# Fitting a nanobody to the helices of a TfoX domain

A patch rich in charged and polar side chains poses a chemical problem: water already suits those groups, so a binder must make up for each interaction it displaces. The site on this TfoX N-terminal domain-containing protein from Bacteroidota is such a patch, mostly helical, with leucines and a tyrosine mixed in.

Target sequence: MSYNQRLADRVRELLEDRDDVTEKAMFSGICFMVDEKMCICVTSTGLLCRVGASKAEEKLENTNCRQMINNGRTMKDFVYVDDTDVEKQQELRYWLSLCLEFNPLAKSSKKKK

Starting nanobody: QLQLQESGPGLVKPSETLSLTCTVSGGSVRYKVYYWGWIRQPPGKGLEWIGHIDSSGSTDYNPSLENRVTISVDTSKNQFSLKLSSVTAADTAVYYCARLVLNYDGIPEVMVRGQGTLVTVSS

Folding the sequences together gives this model.
Amino acid sequence: MSYNQRLADRVRELLEDRDDVTEKAMFSGICFMVDEKMCICVTSTGLLCRVGASKAEEKLENTNCRQMINNGRTMKDFVYVDDTDVEKQQELRYWLSLCLEFNPLAKSSKKKK
Amino acid sequence: QLQLQESGPGLVKPSETLSLTCTVSGGSVRYKVYYWGWIRQPPGKGLEWIGHIDSSGSTDYNPSLENRVTISVDTSKNQFSLKLSSVTAADTAVYYCARLVLNYDGIPEVMVRGQGTLVTVSS
Repeated sequence: MSYNQRLADRVRELLEDRDDVTEKAMFSGICFMVDEKMCICVTSTGLLCRVGASKAEEKLENTNCRQMINNGRTMKDFVYVDDTDVEKQQELRYWLSLCLEFNPLAKSSKKKK
Repeated sequence: QLQLQESGPGLVKPSETLSLTCTVSGGSVRYKVYYWGWIRQPPGKGLEWIGHIDSSGSTDYNPSLENRVTISVDTSKNQFSLKLSSVTAADTAVYYCARLVLNYDGIPEVMVRGQGTLVTVSS
């Protein structure tokens, strides 16, 4: 299994005070689930960030991130961020904060009432 | 869901200390990702950043106010607070508590803000 373990440890540390986080192996990496919804994933080359369509569109225009495209479909809520763009902990905190702000709005496969 | 609620006196006499508390629900002041801060808007003016505190207790204050400002956090009550000493009429404003992050340039960005509370400094 090949994902950036140091980056994953950094994400794990930033989330350690929460009690609603689990980890799943997905997309050849490790995904951090918050409130049972995919929040942020660590790949071999960086992050897959679930930030919501509005924020993703904004960041694609003004940062060095890339659209997630799956089978010709734009996954509007998601962007890829290279590990070299989050070397500073402040940069990682910023991207993770965007993911955490969207997470309550994210759809879950399991119904919650 | 995260909610921030300001509380404290709406009227403060000149030379006294303005004291406000922000109660956090649906989240925790202990989370390392965030900063917890105060901003204000005087009548007819723009927003002014007062300062913020992180989960370690480290503070950063607006230089124009730093001699009069104390921000603190109480993790047992899930609250953070503002004290602004020696107030004058110039300190009359709507005060907001906020959850912040720092952007790439280290500049505070408001992610969630309370409703705000008017504090009037008057004799």

All structures and binding effects here come from computation, not experiment. Each step is compared with the running best, initially the starting design. Numbering is sequential along each chain rather than by an antibody scheme, and CDR1 to CDR3 are the nanobody's binding loops.

## 1. What do R99G and N103L do together?

Both substitutions lie in CDR3. The starting design cannot be placed reliably on the target, so the original contacts are unknown.

Result: The pair ranks worse. Its placement is also uncertain, leaving no structural explanation.

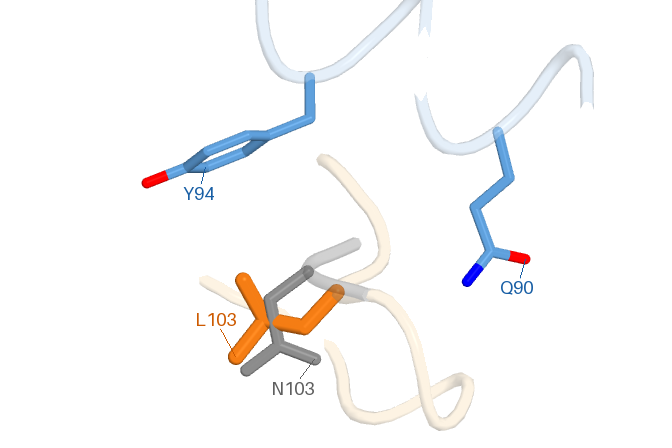
N103L near target Gln90 and Tyr94, with the old side chain gray, the new one orange and target residues blue. Each close-up shows one of several predicted models, with close polar atoms joined by dashes; the text follows the consensus of the predictions, so the two can differ.

## 2. How does V33W fare?

Val33 in CDR1, whose contacts are likewise unknown, becomes a much larger tryptophan.

Result: The substitution is predicted to impair binding. No dependable binding mode emerges to show why.

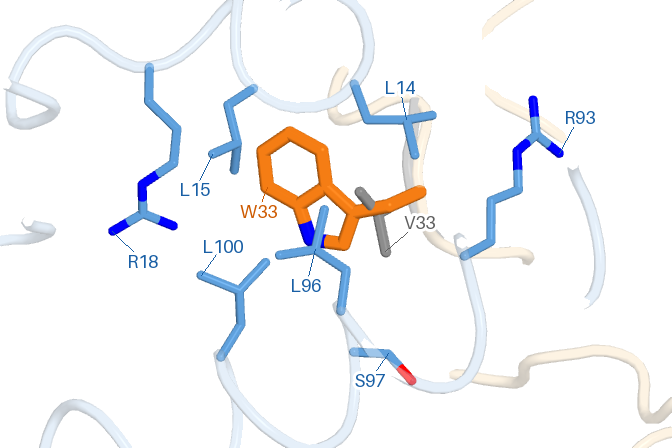
V33W among target residues including Leu14, Leu96, Ser97 and Leu100.

## 3. What follows from M111R?

Met111 in CDR3, with no known partner, gives way to a positively charged arginine.

Result: This design ranks far better and becomes the running best. The nanobody now takes a well-defined position, with its Arg111 hydrogen-bonding to target Ser97 and lying against target Glu101 in a salt bridge. That pairing of opposite charges probably anchors the complex.

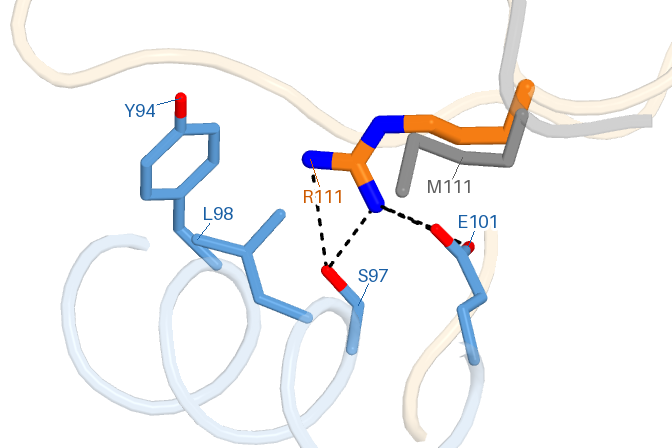
M111R beside target Tyr94, Ser97, Leu98 and Glu101.

## 4. What happens with Y31Q and K32N?

In CDR1, Tyr31 rests against target Asp17 and Arg18. Its neighbor Lys32 contacts target Leu14, forms a salt bridge with Glu16, and bonds through its backbone to Arg93.

Result: The variant is expected to be a weaker binder. Gln31 only grazes the target, while Asn32 hydrogen-bonds to target Asp17 and the backbone of Glu13 and Leu14. These bonds may not repay the lost salt bridge, though the two substitutions cannot be separated.

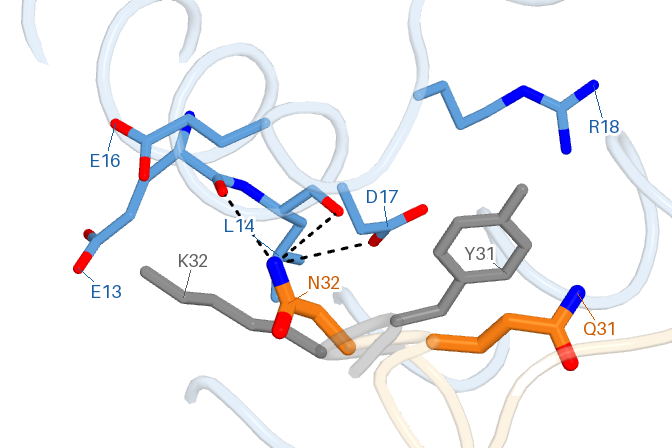
Y31Q and K32N with target Glu13, Leu14, Glu16, Asp17 and Arg18.

## 5. What does N103L do alone?

Binder Asn103, whose backbone hydrogen-bonds to target Gln90, becomes a nonpolar leucine.

Result: The design ranks far worse. Leu103 meets target Tyr94, but the Gln90 bond disappears, as does one from binder Tyr104 to the backbone of target Asp85. Leucine may shift the loop away from these partners.

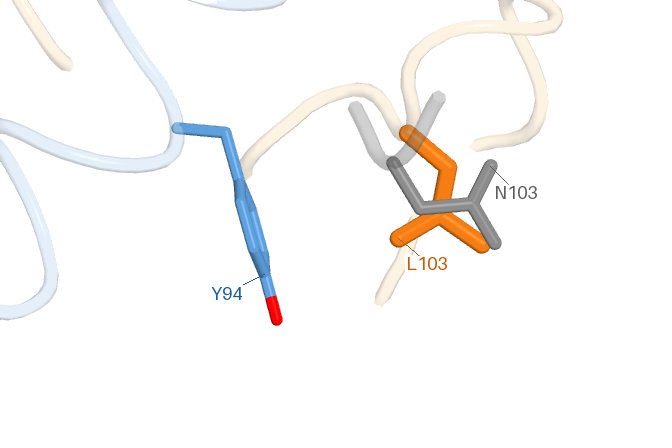
N103L next to target Tyr94.

## 6. How does E109L compare?

Glu109 in CDR3 only brushes target Tyr94. Leucine removes its charge.

Result: Binding is predicted to be greatly impaired. Leu109 makes equally little contact, but binder Arg111 loses its hydrogen bond to target Ser97. The glutamate may help position that arginine.

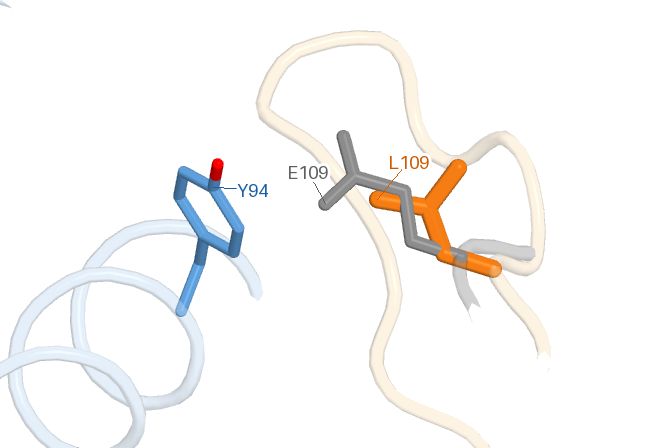
E109L near target Tyr94.

## 7. What comes of D105E with R111K?

Both CDR3 substitutions preserve charge. Asp105 scarcely reaches target Gln90, whereas binder Arg111 engages target Ser97 and Glu101.

Result: The combination ranks worse. Glu105 stays peripheral, and Lys111 keeps the salt bridge without the packing or the Ser97 bond. Arginine's broader head may serve both partners better, but binder Tyr104 also loses its bond to target Asp85, and either substitution could contribute.

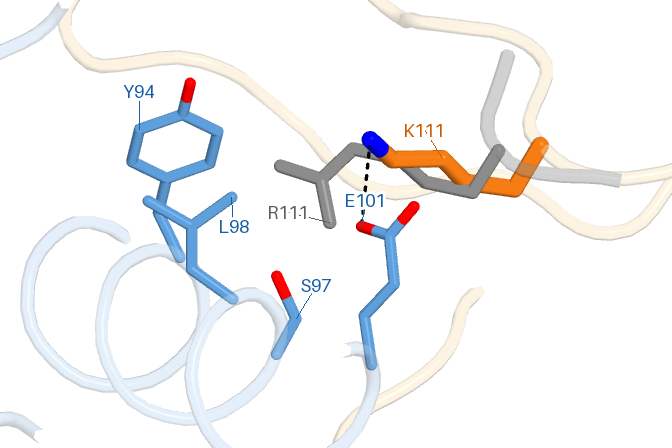
R111K facing target Tyr94, Ser97, Leu98 and Glu101.

## 8. What is the effect of K32H?

Binder Lys32, the salt-bridge partner of target Glu16, becomes a shorter, mostly neutral histidine.

Result: A far weaker binder is expected. His32 keeps the packing and adds a hydrogen bond to target Asp17, but forms no salt bridge. The missing charge is a likely cause, although binder Tyr104 also loses its packing against target Tyr94.

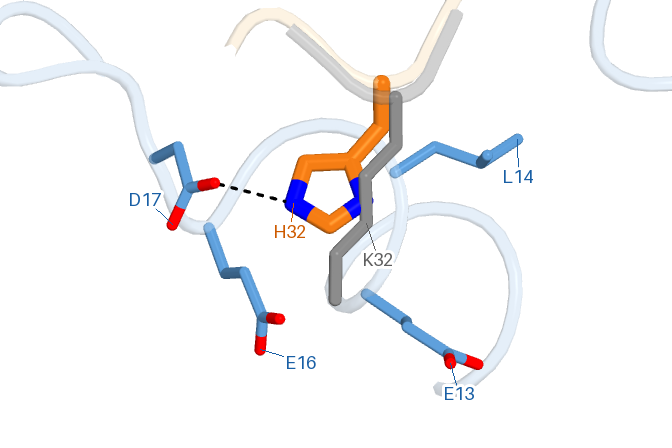
K32H with target Glu13, Leu14, Glu16 and Asp17.

## 9. Where does R111Q rank?

Glutamine, polar but uncharged, replaces the binder arginine that links target Ser97 and Glu101.

Result: It ranks far worse, and the nanobody can no longer be placed reliably. Methionine gives the same uncertainty, suggesting that this position needs a positive charge.

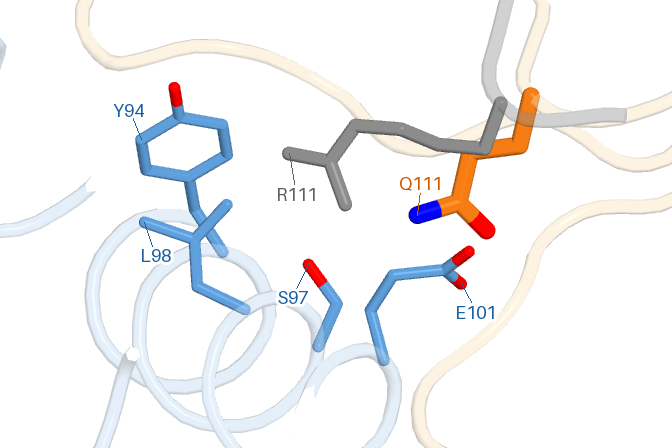
R111Q alongside target Tyr94, Ser97, Leu98 and Glu101.

## 10. How do R30E and K32R fare together?

Binder Arg30, in marginal contact with target Asp17, reverses its charge. Binder Lys32, paired with target Glu16, stays positive.

Result: The pair is predicted to impair binding severely. Yet Arg32 forms salt bridges with both target Glu13 and Glu16. Glu30 remains at the edge, where this acidic stretch of the target may repel it.

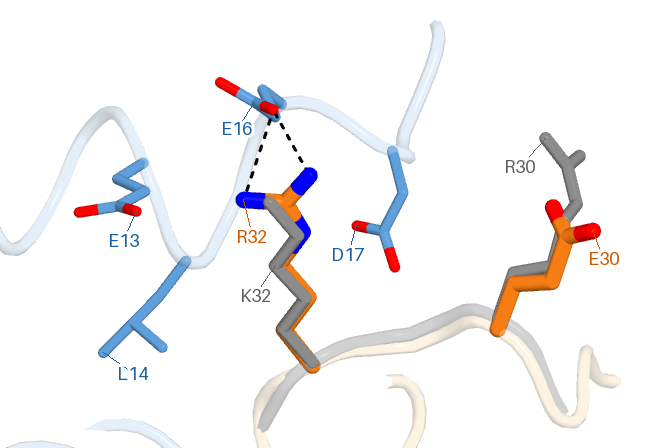
R30E and K32R near target Glu13, Leu14, Glu16 and Asp17.

## 11. What does Y31S change?

A small serine replaces binder Tyr31, which lies against target Asp17 and Arg18.

Result: Y31S is predicted to improve binding and joins M111R in the running best. Ser31 hardly reaches Asp17, but binder Tyr34 now packs against target Glu101 and hydrogen-bonds to it. Removing the ring may let CDR1 settle more favorably.

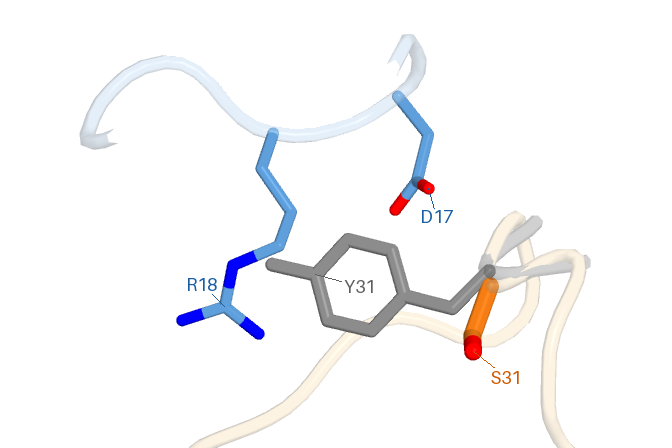
Y31S beside target Asp17 and Arg18.

## 12. What happens with N103D?

Binder Asn103, still bonded through its backbone to target Gln90, becomes a similarly shaped but negative aspartate.

Result: The variant ranks far worse. It has no trustworthy placement, so contacts cannot explain the drop. The added charge may be poorly accommodated in this version of the loop.

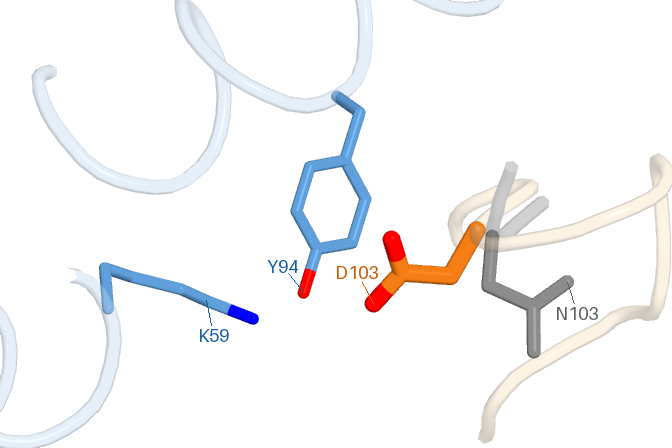
N103D laid onto the earlier design's pose, with target Lys59 and Tyr94.

## 13. How does K32R fare alone?

Binder Lys32, touching target Leu14, Glu16 and Arg93, becomes arginine while binder Arg30 stays.

Result: Predicted binding is essentially unchanged, and the running best keeps lysine. Arginine makes the same contacts, so either long, positive side chain seems suitable. This points to R30E as the liability in step 10, although position 31 also differs between the two designs.

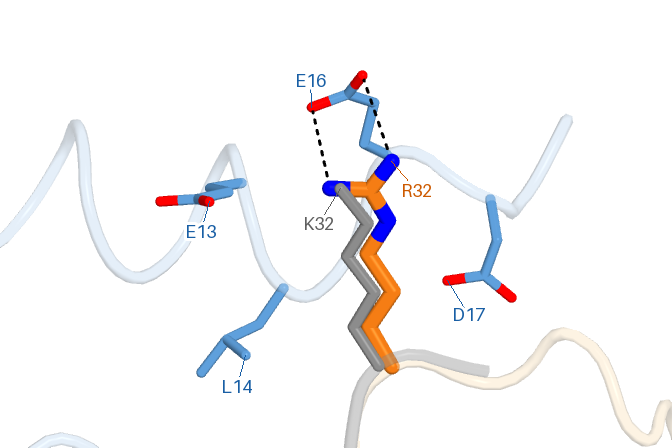
K32R with target Glu13, Leu14, Glu16 and Asp17.

## 14. What do D54Y and Y104K do?

Asp54 in CDR2 just grazes target Arg93. Tyr104 in CDR3 packs against target Glu91, Tyr94 and Trp95, and hydrogen-bonds to Trp95 and the Asp85 backbone.

Result: The design is expected to be a stronger binder, and both substitutions enter the running best. Tyr54 lies against target Arg93 and hydrogen-bonds to it. Lys104 merely brushes target Gln90, while binder Glu109 gains packing and a hydrogen bond with target Tyr94. Together, these gains apparently outweigh the contacts surrendered.

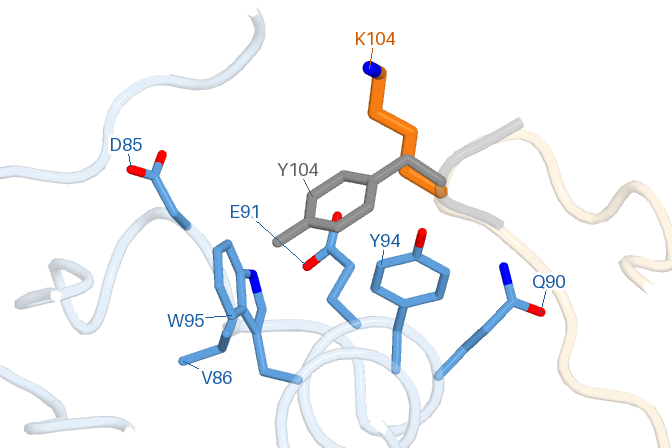
Y104K among target residues including Asp85, Gln90, Glu91, Tyr94 and Trp95.

## 15. How does N103T compare?

Threonine, small and polar, replaces binder Asn103 at its contact with target Gln90.

Result: The two rank about level, so asparagine stays. Thr103 keeps the hydrogen bond, plausibly because it comes from the backbone, which both residues share.

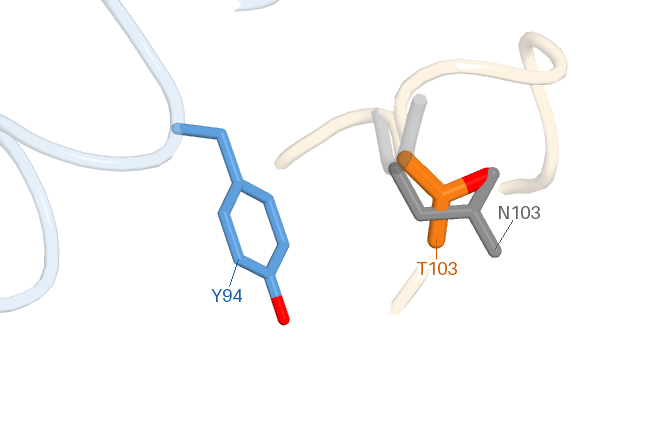
N103T near target Tyr94.

## 16. What does N103D do in this background?

Aspartate again replaces binder Asn103, the partner of target Gln90, now with Tyr54 and Lys104 in the nanobody.

Result: Predicted binding holds steady, and the running best is unchanged. Asp103 retains the backbone bond and also contacts target Tyr94. The contrast with step 12 shows the importance of context: neighboring Lys104 may offset the charge, or Tyr54 may steady the complex.

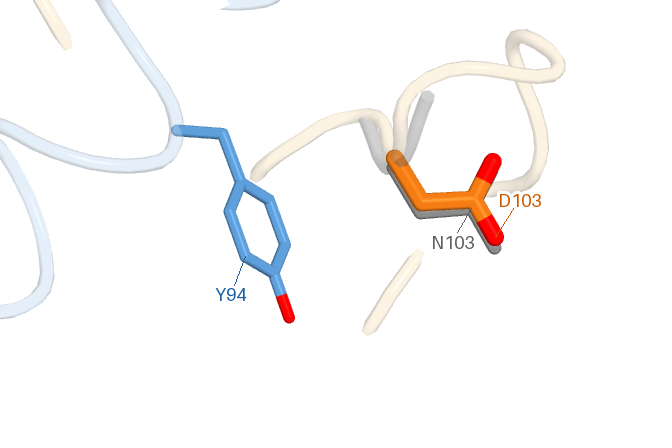
N103D beside target Tyr94.

## 17. What is the effect of Y54N?

Binder Tyr54, packed and hydrogen-bonded against target Arg93, becomes a shorter asparagine.

Result: The design ranks worse. Asn54 makes no lasting contact with the target. Tyrosine's reach and flat ring probably suit the arginine, which supports a role for D54Y in step 14 without settling that of Y104K.

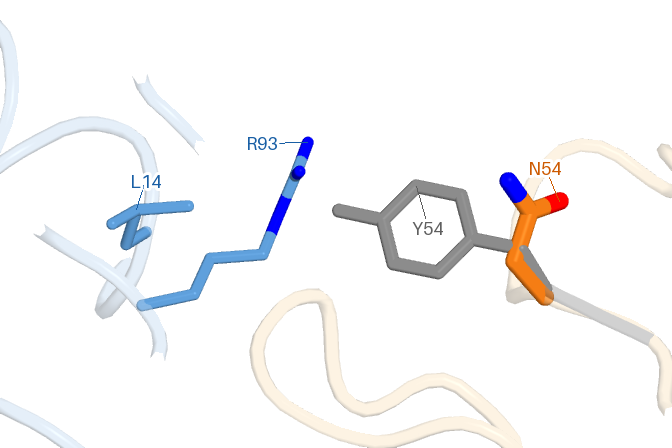
Y54N with target Leu14 and Arg93.

## 18. What comes of N103Y with K104T?

Binder Asn103 and Lys104 both lie by target Gln90, the former bonded to it and the latter only skimming it.

Result: This variant is expected to be a much weaker binder. Tyr103 keeps the backbone bond and meets target Tyr94, while Thr104 rests against target Glu91. These contacts do not explain the drop, and neither substitution can be singled out.

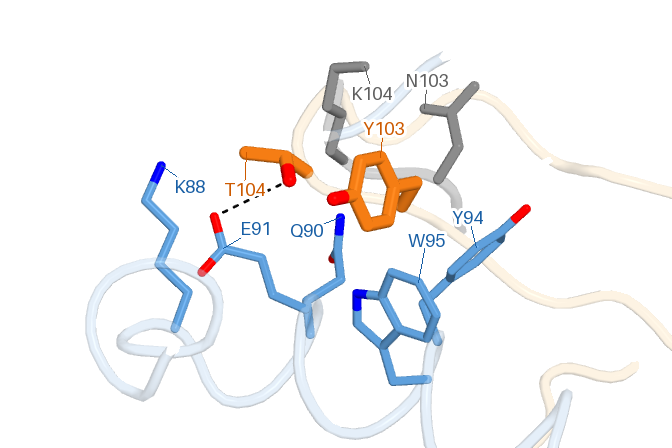
N103Y and K104T near target Lys88, Gln90, Glu91, Tyr94 and Trp95.

## What this target wants from a binder

The best design overall comes from step 14. It carries Y31S, D54Y, Y104K and M111R, ranks far better than the start, and has a confidently predicted interface.

Final sequence: QLQLQESGPGLVKPSETLSLTCTVSGGSVRSKVYYWGWIRQPPGKGLEWIGHIYSSGSTDYNPSLENRVTISVDTSKNQFSLKLSSVTAADTAVYYCARLVLNKDGIPEVRVRGQGTLVTVSS

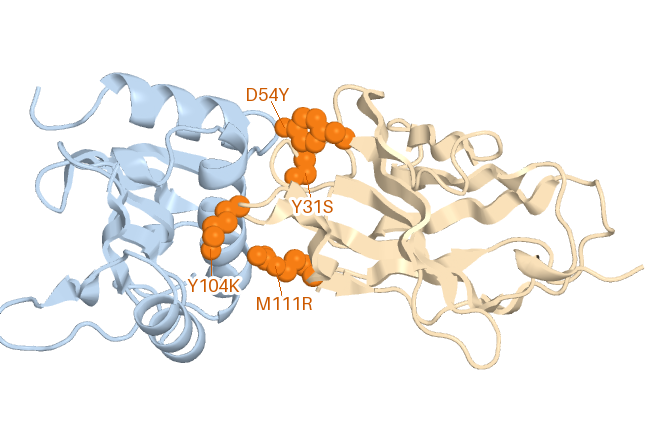
The final complex, with the target pale blue, the binder pale orange and side chains that differ from the start as orange spheres.

The predictions favor positive side chains opposite the target's glutamates. Arginine is preferred at binder position 111, where it reaches target Ser97 and shares Glu101 with binder Arg99. Lysine or arginine at binder position 32 pairs with target Glu16.

They also favor tyrosine at binder position 54 against target Arg93, a small serine at 31, and glutamate at 109 beside target Tyr94. Binder Tyr34 and Tyr35 add hydrogen bonds. Binder Val33 covers target Leu96, Ser97 and Leu100, while binder Val101 and Leu102 meet target Tyr94 and Gln90, respectively. Binder position 103 bonds through its backbone and, in the final background, accepts asparagine, threonine or aspartate.

The predictions disfavor removing the binder's charge at 32, 109 or 111, and placing tryptophan at 33 or leucine at 103. Glutamate at 30 and tyrosine at 103 are also suspect, though each appears only in a paired substitution. Extra contacts alone are a poor guide, since several variants gain them and still rank worse.